# Designing a minibinder against a Sporomusaceae phage protein

An isoleucine on one of the target's helices formed the hub of this binding site, touched by both helices of the starting binder. The target was a phage protein from Sporomusaceae, possibly a single domain of it, and the binder had 69 residues. All structures and binding outcomes here were predicted by computation, and none came from an experiment.

Target sequence: MELDELKQFLKVDGTDLDVVLTGYQAAAEAYLLNTGIAKDYTNALYKTLVTIFCGVLLENPTLLEVKGGIDSIGITFNALVAQLRLSQVTT

Starting binder: SPEEIIGYIKEIIKLQKEIVALILKLLAEQEKPDADSPEGKAIQRSIFRQIVKKVLEHIDVVMKNKAAQ

The predicted pose of the binder on its target:
């Protein structure tokens, strides 16, 4: 996903967060791949999941630093991915 | 305590259902003919903000559940 598109959805102005958002997007892509979901920005659900991941970290970046934070993010997104696969909205 | 853990698990399941419903609602709004209008974009942003809030709550309850074990 283009950084400007991500920034528009997250309502981020300026360039101060460009490096951070690029990192969050890469982390989201790596995480989703680890759960068996390959990068596909033609899929609206994939794009939405990456954007939510970035929005969560932007809102509370301390989750990356606290004990159990990264693991709990993983548990949460694993649960969401599993339910969304059962709903068969992914294409 | 077992009661505390059961309470967290119930909250986790409830939040999960709410988040999935909101994601599906957001995707449905993106398919509407007026999705690119200012009104359509405002609705999508409102749903997105709700999703982020609920996901943060879900993560918090997951952390509390782990700490209680």
């Amino acid at each position: 996903m283009e950084l400007d598109e991500l920034k528009q959805f997250l309502k981020v102005d300026g360039t101060d967060l460009d490096v951070v958002l690029t990192g969050y997007q890469a982390a989201a892509e790596a995480y989703l791949l680890n759960t068996g979901i390959a990068k596909d920005y033609t899929n609206a659900l994939y794009k939405t999941l990456v954007t939510i991941f970035c929005g969560v970290l932007l809102e509370n970046p301390t989750l990356l630093e606290v004990k159990g934070g990264i693991d709990s993010i993983g548990i949460t997104f694993n649960a969401l991915v599993a339910q969304l696969r059962l709903s068969q909205v992914t294409t | 305590s077992p009661e505390e853990i059961i309470g967290y698990i119930k909250e986790i399941i409830k939040l999960q259902k709410e988040i999935v419903a909101l994601i599906l609602k957001l995707l449905a709004e993106q398919e509407k003919p007026d999705a690119d209008s200012p009104e359509g974009k405002a609705i999508q942003r409102s749903i997105f903000r709700q999703i982020v809030k609920k996901v943060l709550e879900h993560i918090d309850v997951v952390m509390k559940n782990k700490a209680a074990q």

Each design was made from, and compared with, the parent sequence, meaning the best design up to that point.

## 1. L24→I and L26→R

With L24→I and L26→R together, the design ranked far worse. In helix 1 of the parent sequence, L24 had only grazed target L84 and S87, and L26 target T48. The new complex could not be modelled reliably, and such marginal contacts did not explain the loss or single out either mutation.

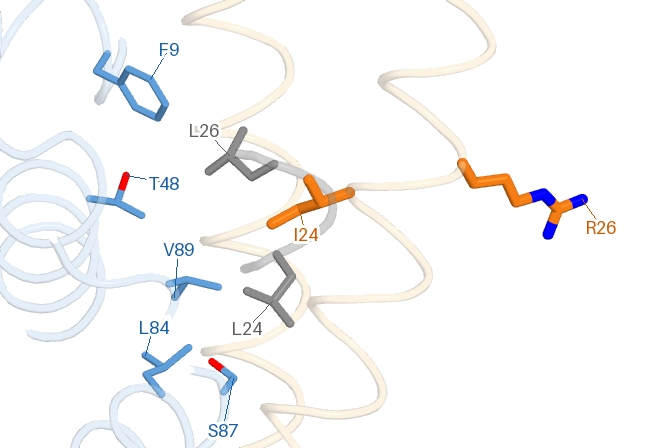
L24→I and L26→R overlaid on the parent's pose near target T48, L84 and S87, with old side chains gray, new ones orange and target residues blue. Each close-up shows one of several predicted models, with close polar atoms joined by dashes; the discussion ignores those that don't recur across predictions.

## 2. L56→F

L56→F sent computed binding sharply down. The helix 2 leucine had rested against target V56 and E59, whereas phenylalanine gave no dependable binding arrangement. A rigid ring may have been too bulky for that spot.

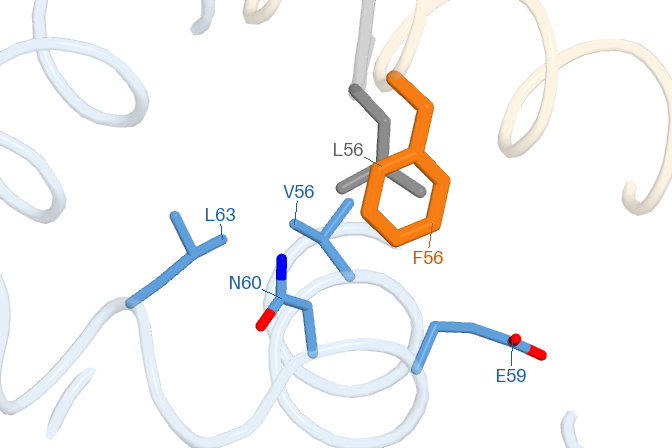
L56→F beside target V56, E59, N60 and L63.

## 3. V62→I

V62→I left the ranking about level. Both side chains, late in helix 2, lay against target S72 and I75, so the extra carbon apparently fitted without adding anything useful. The parent sequence kept its valine.

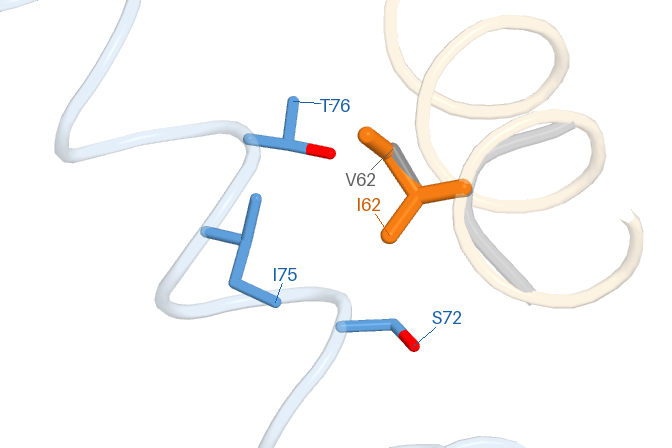
V62→I beside target S72, I75 and T76.

## 4. L56→E

The L56→E design ranked worse. Glutamate gave up the leucine's contacts with target V56 and E59 and instead met target N60, forming a hydrogen bond. Binder V52 also lost touch with target G55. The new bond probably could not repay the lost nonpolar packing, and the negative charge near target E59 may have added a cost.

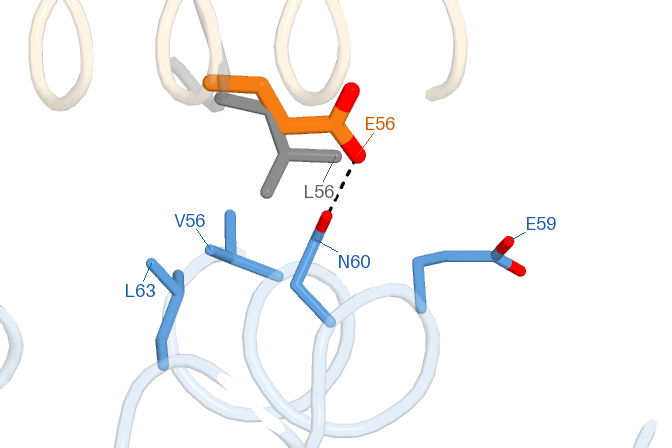
L56→E with target V56, E59, N60 and L63.

## 5. H58→Q

Computed binding held about steady after H58→Q. The helix 2 histidine had both touched and hydrogen-bonded to target T76, while glutamine kept the contact without the bond. That bond therefore seemed dispensable, although the mutation was not adopted.

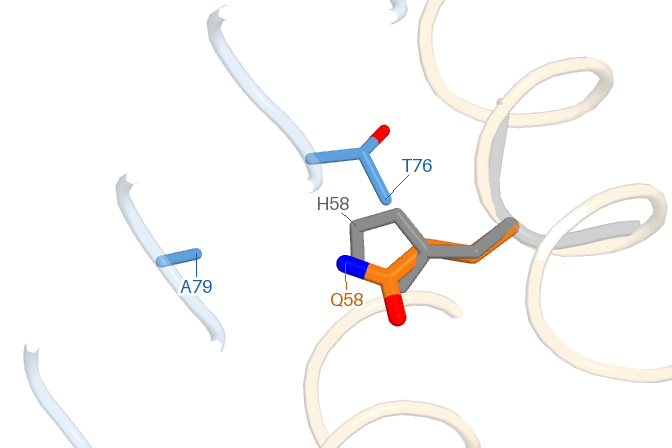
H58→Q near target T76 and A79.

## 6. L24→K

L24→K ranked much like the parent sequence. Where leucine had brushed target L84 and S87, lysine hydrogen-bonded to S87 and reached V89. These contacts lay at the rim of the site, where competition from water may have left them worth little. Leucine stayed.

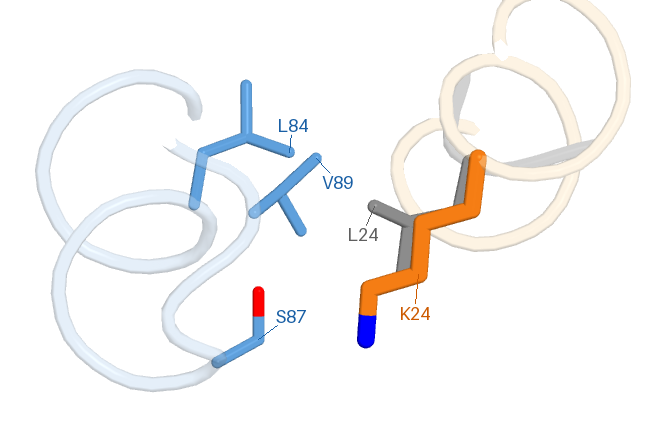
L24→K next to target L84, S87 and V89.

## 7. I23→D and V55→E

Combining I23→D and V55→E drove computed binding far down. Binder I23, in helix 1, had nestled against target I52 and L84, and binder V55, in helix 2, against target V56 and F77. No reliable complex emerged. Burying acidic groups in this oily surface was probably costly, but the effect of each mutation could not be separated.

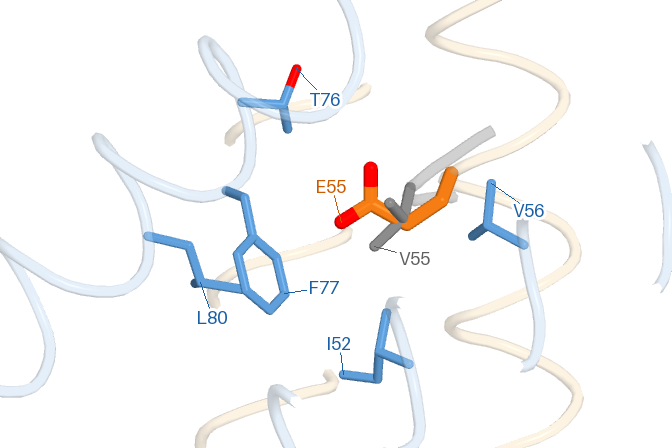
V55→E among target I52, V56, T76, F77 and L80.

## 8. I23→F

On its own, I23→F ranked far worse. Isoleucine had fitted against target I52 and L84, but with phenylalanine the binder's placement became uncertain. Both residues are hydrophobic, which suggested that size and shape also mattered here.

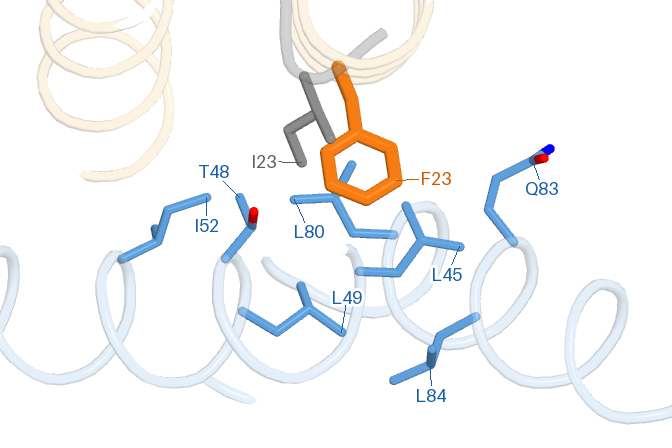
I23→F surrounded by target L45, T48, L49, I52, L80 and L84.

## 9. Q16→I

With Q16→I, computed binding went up. The helix 1 glutamine had touched only target A79, while isoleucine also reached L80 and Q83. Elsewhere, binder M63 gained a contact with target G68. A compact nonpolar side chain probably covered the A79 and L80 patch better than a polar amide. This design became the parent sequence.

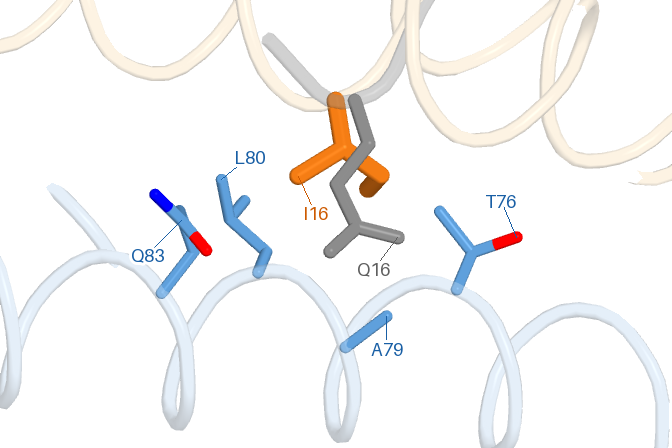
Q16→I against target A79, L80 and Q83.

## 10. I16→F

I16→F brought a large fall in computed binding. Phenylalanine touched the same target residues as isoleucine, A79, L80 and Q83, but binder V20 lost its contact with target L84. The ring may have nudged helix 1 out of its close fit, though the contacts alone hardly explained so large a drop.

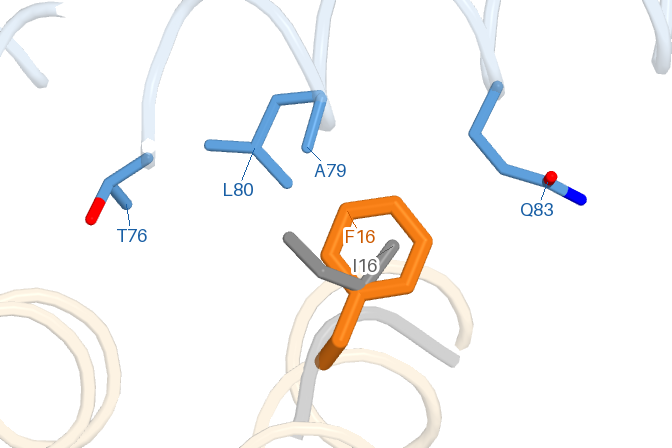
I16→F against target A79, L80 and Q83.

## 11. R45→Y

The design carrying R45→Y ranked far worse. In the parent sequence, this helix 2 arginine lay along K11, in a target loop, and the tyrosine version had no trustworthy modelled interface. A long, flexible side chain may have suited that loop better than a stiff ring.

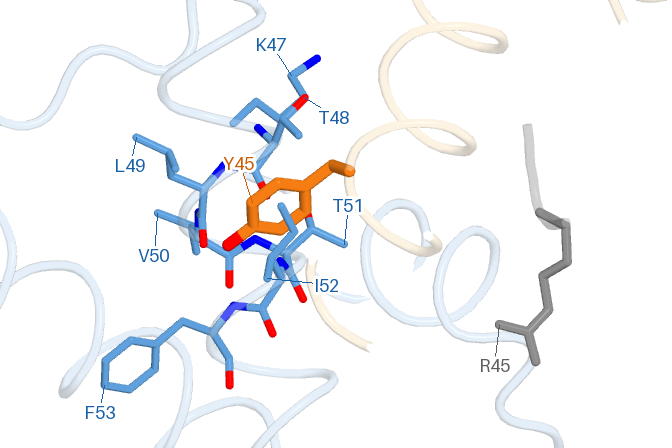
R45→Y overlaid on the parent's pose, with target residues K47 to F53.

## 12. V52→K and M63→V

Computed binding went steeply down with V52→K and M63→V. In helix 2, binder V52 had sat against target G55 and V56, and binder M63 had spanned target L63, G68, G69 and S72. The new complex was too uncertain to interpret. Lysine may have forced a charge into a tight space, or valine may have lacked methionine's reach, or both.

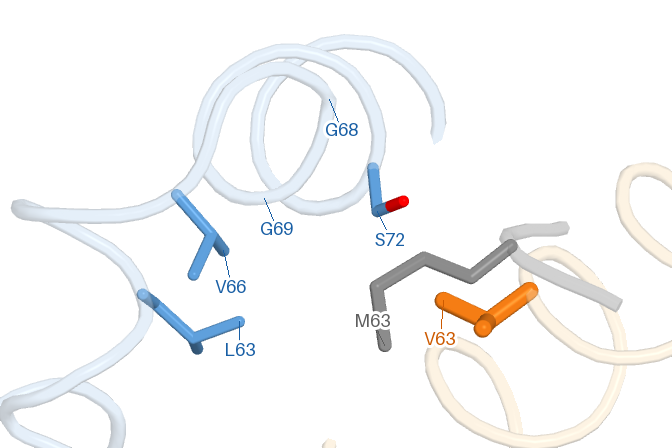
M63→V near target L63, G68, G69 and S72.

## 13. F48→Q and I51→L

Together, F48→Q and I51→L ranked far worse. Binder F48 had covered target F9, L10, T51 and I52, while binder I51, a turn further along helix 2, touched target I52. The design found no convincing placement. A polar amide on that largely hydrophobic patch was a plausible cause, but so was leucine's different branching.

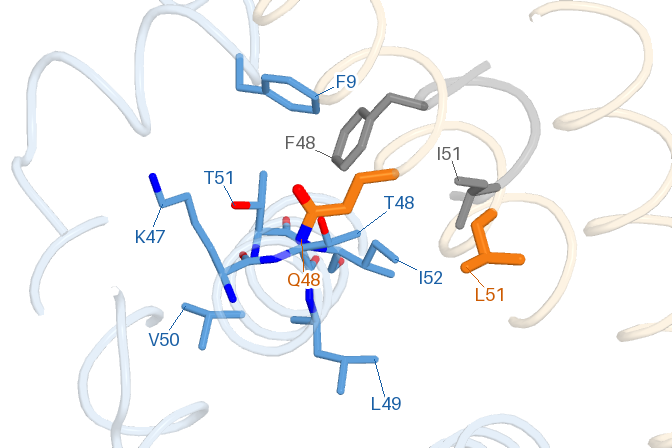
F48→Q and I51→L overlaid on the parent's pose near target F9, T48, T51 and I52.

## 14. L24→E

L24→E made little difference to computed binding. Leucine had no consistent target contact in this parent sequence, and glutamate merely skimmed target S87. Since lysine had also been tolerated, the position appeared exposed enough to accept either charge. The mutation was not kept.

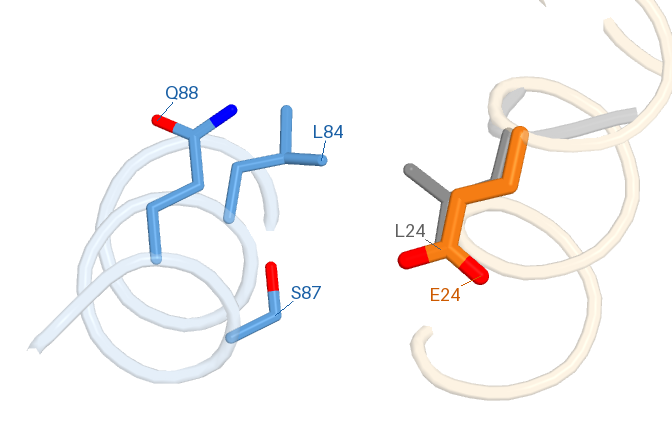
L24→E near target L84, S87 and Q88.

## 15. I23→F

Made this time alongside I16, I23→F again ranked far worse. Isoleucine had contacted target I52, L80 and L84. Phenylalanine kept I52 and L84, lost L80, and extended to L45, T48 and L49. Meanwhile, binder I16 lost target L80, and binder M63 lost target L63 and G68. The ring seemed to win local contacts by unsettling both helices.

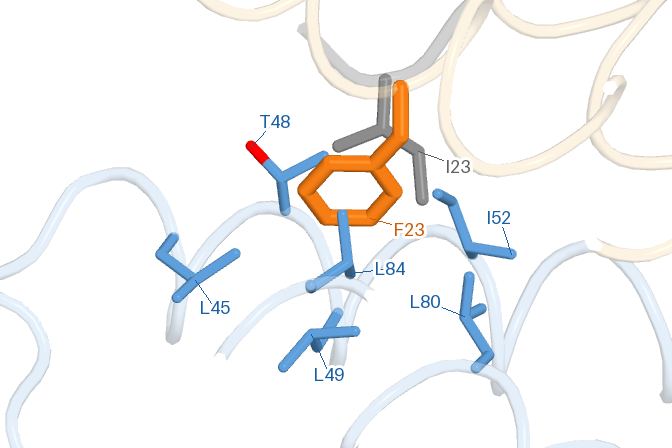
I23→F among target L45, T48, L49, I52, L80 and L84.

## 16. I51→M

After I51→M, computed binding dropped a long way. Binder I51 had leaned on target I52, and methionine yielded no well-defined complex. Its longer side chain may have crowded a position with little room to spare.

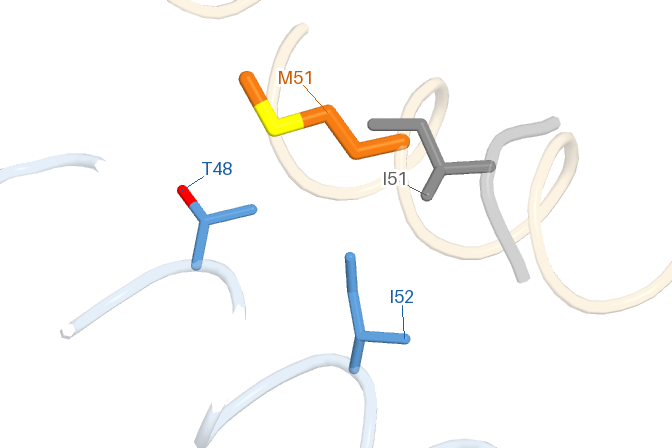
I51→M beside target T48 and I52.

## 17. F48→L and I51→A

The design with F48→L and I51→A ranked better. Binder L48 kept target F9 and T51 but let go of L10 and I52, and binder A51 still touched target I52. Binder I23 gained target T48, binder R45 gained target F9, and binder V52 gained target I52. The smaller side chains may have let the helices settle closer, although neither mutation was tried alone. Both were kept.

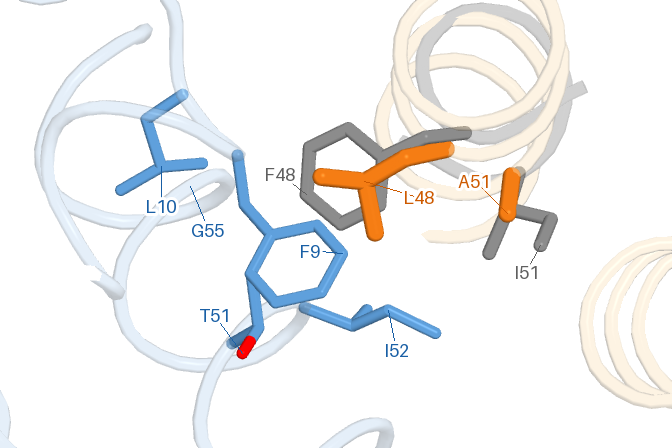
F48→L and I51→A with target F9, L10, T51, I52 and G55.

## The resulting binder

Design 17 was the best overall, carrying Q16→I, F48→L and I51→A. It ranked far better than the starting binder, and its interface was predicted with confidence.

Final sequence: SPEEIIGYIKEIIKLIKEIVALILKLLAEQEKPDADSPEGKAIQRSILRQAVKKVLEHIDVVMKNKAAQ

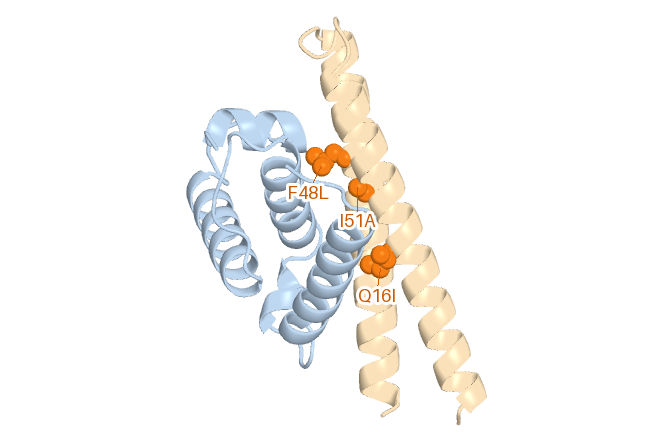
The whole final complex, with the target pale blue, the binder pale orange and the side chains that differ from the start as orange spheres.

## What this target wants from a binder

The predictions favored two helices presenting mostly aliphatic side chains of modest size. On helix 1, isoleucine was preferred at 16, against target A79, L80 and Q83, and at 23, against target T48, I52 and L80. Binder I19, V20 and L27 completed that face but were never varied.

On helix 2, the predictions favored leucine at 48 paired with alanine at 51, near target F9, T51 and I52. The valines at 52 and 55 covered target I52 and V56, and leucine was the best residue tried at 56. Binder R45 lay against target F9 and K11, while binder I59 and M63 met target L63 and S72.

Position 24 tolerated either charge, 58 glutamine and 62 isoleucine, all without predicted gain. The changes to avoid were aromatic rings at 16, 23, 45 or 56, methionine at 51 and glutamate at 56. Charges at 23, 52 or 55 and glutamine at 48 also looked unfavorable, though each appeared only in a double mutant. Overall, the predictions favored a close nonpolar fit over added bulk or extra hydrogen bonds.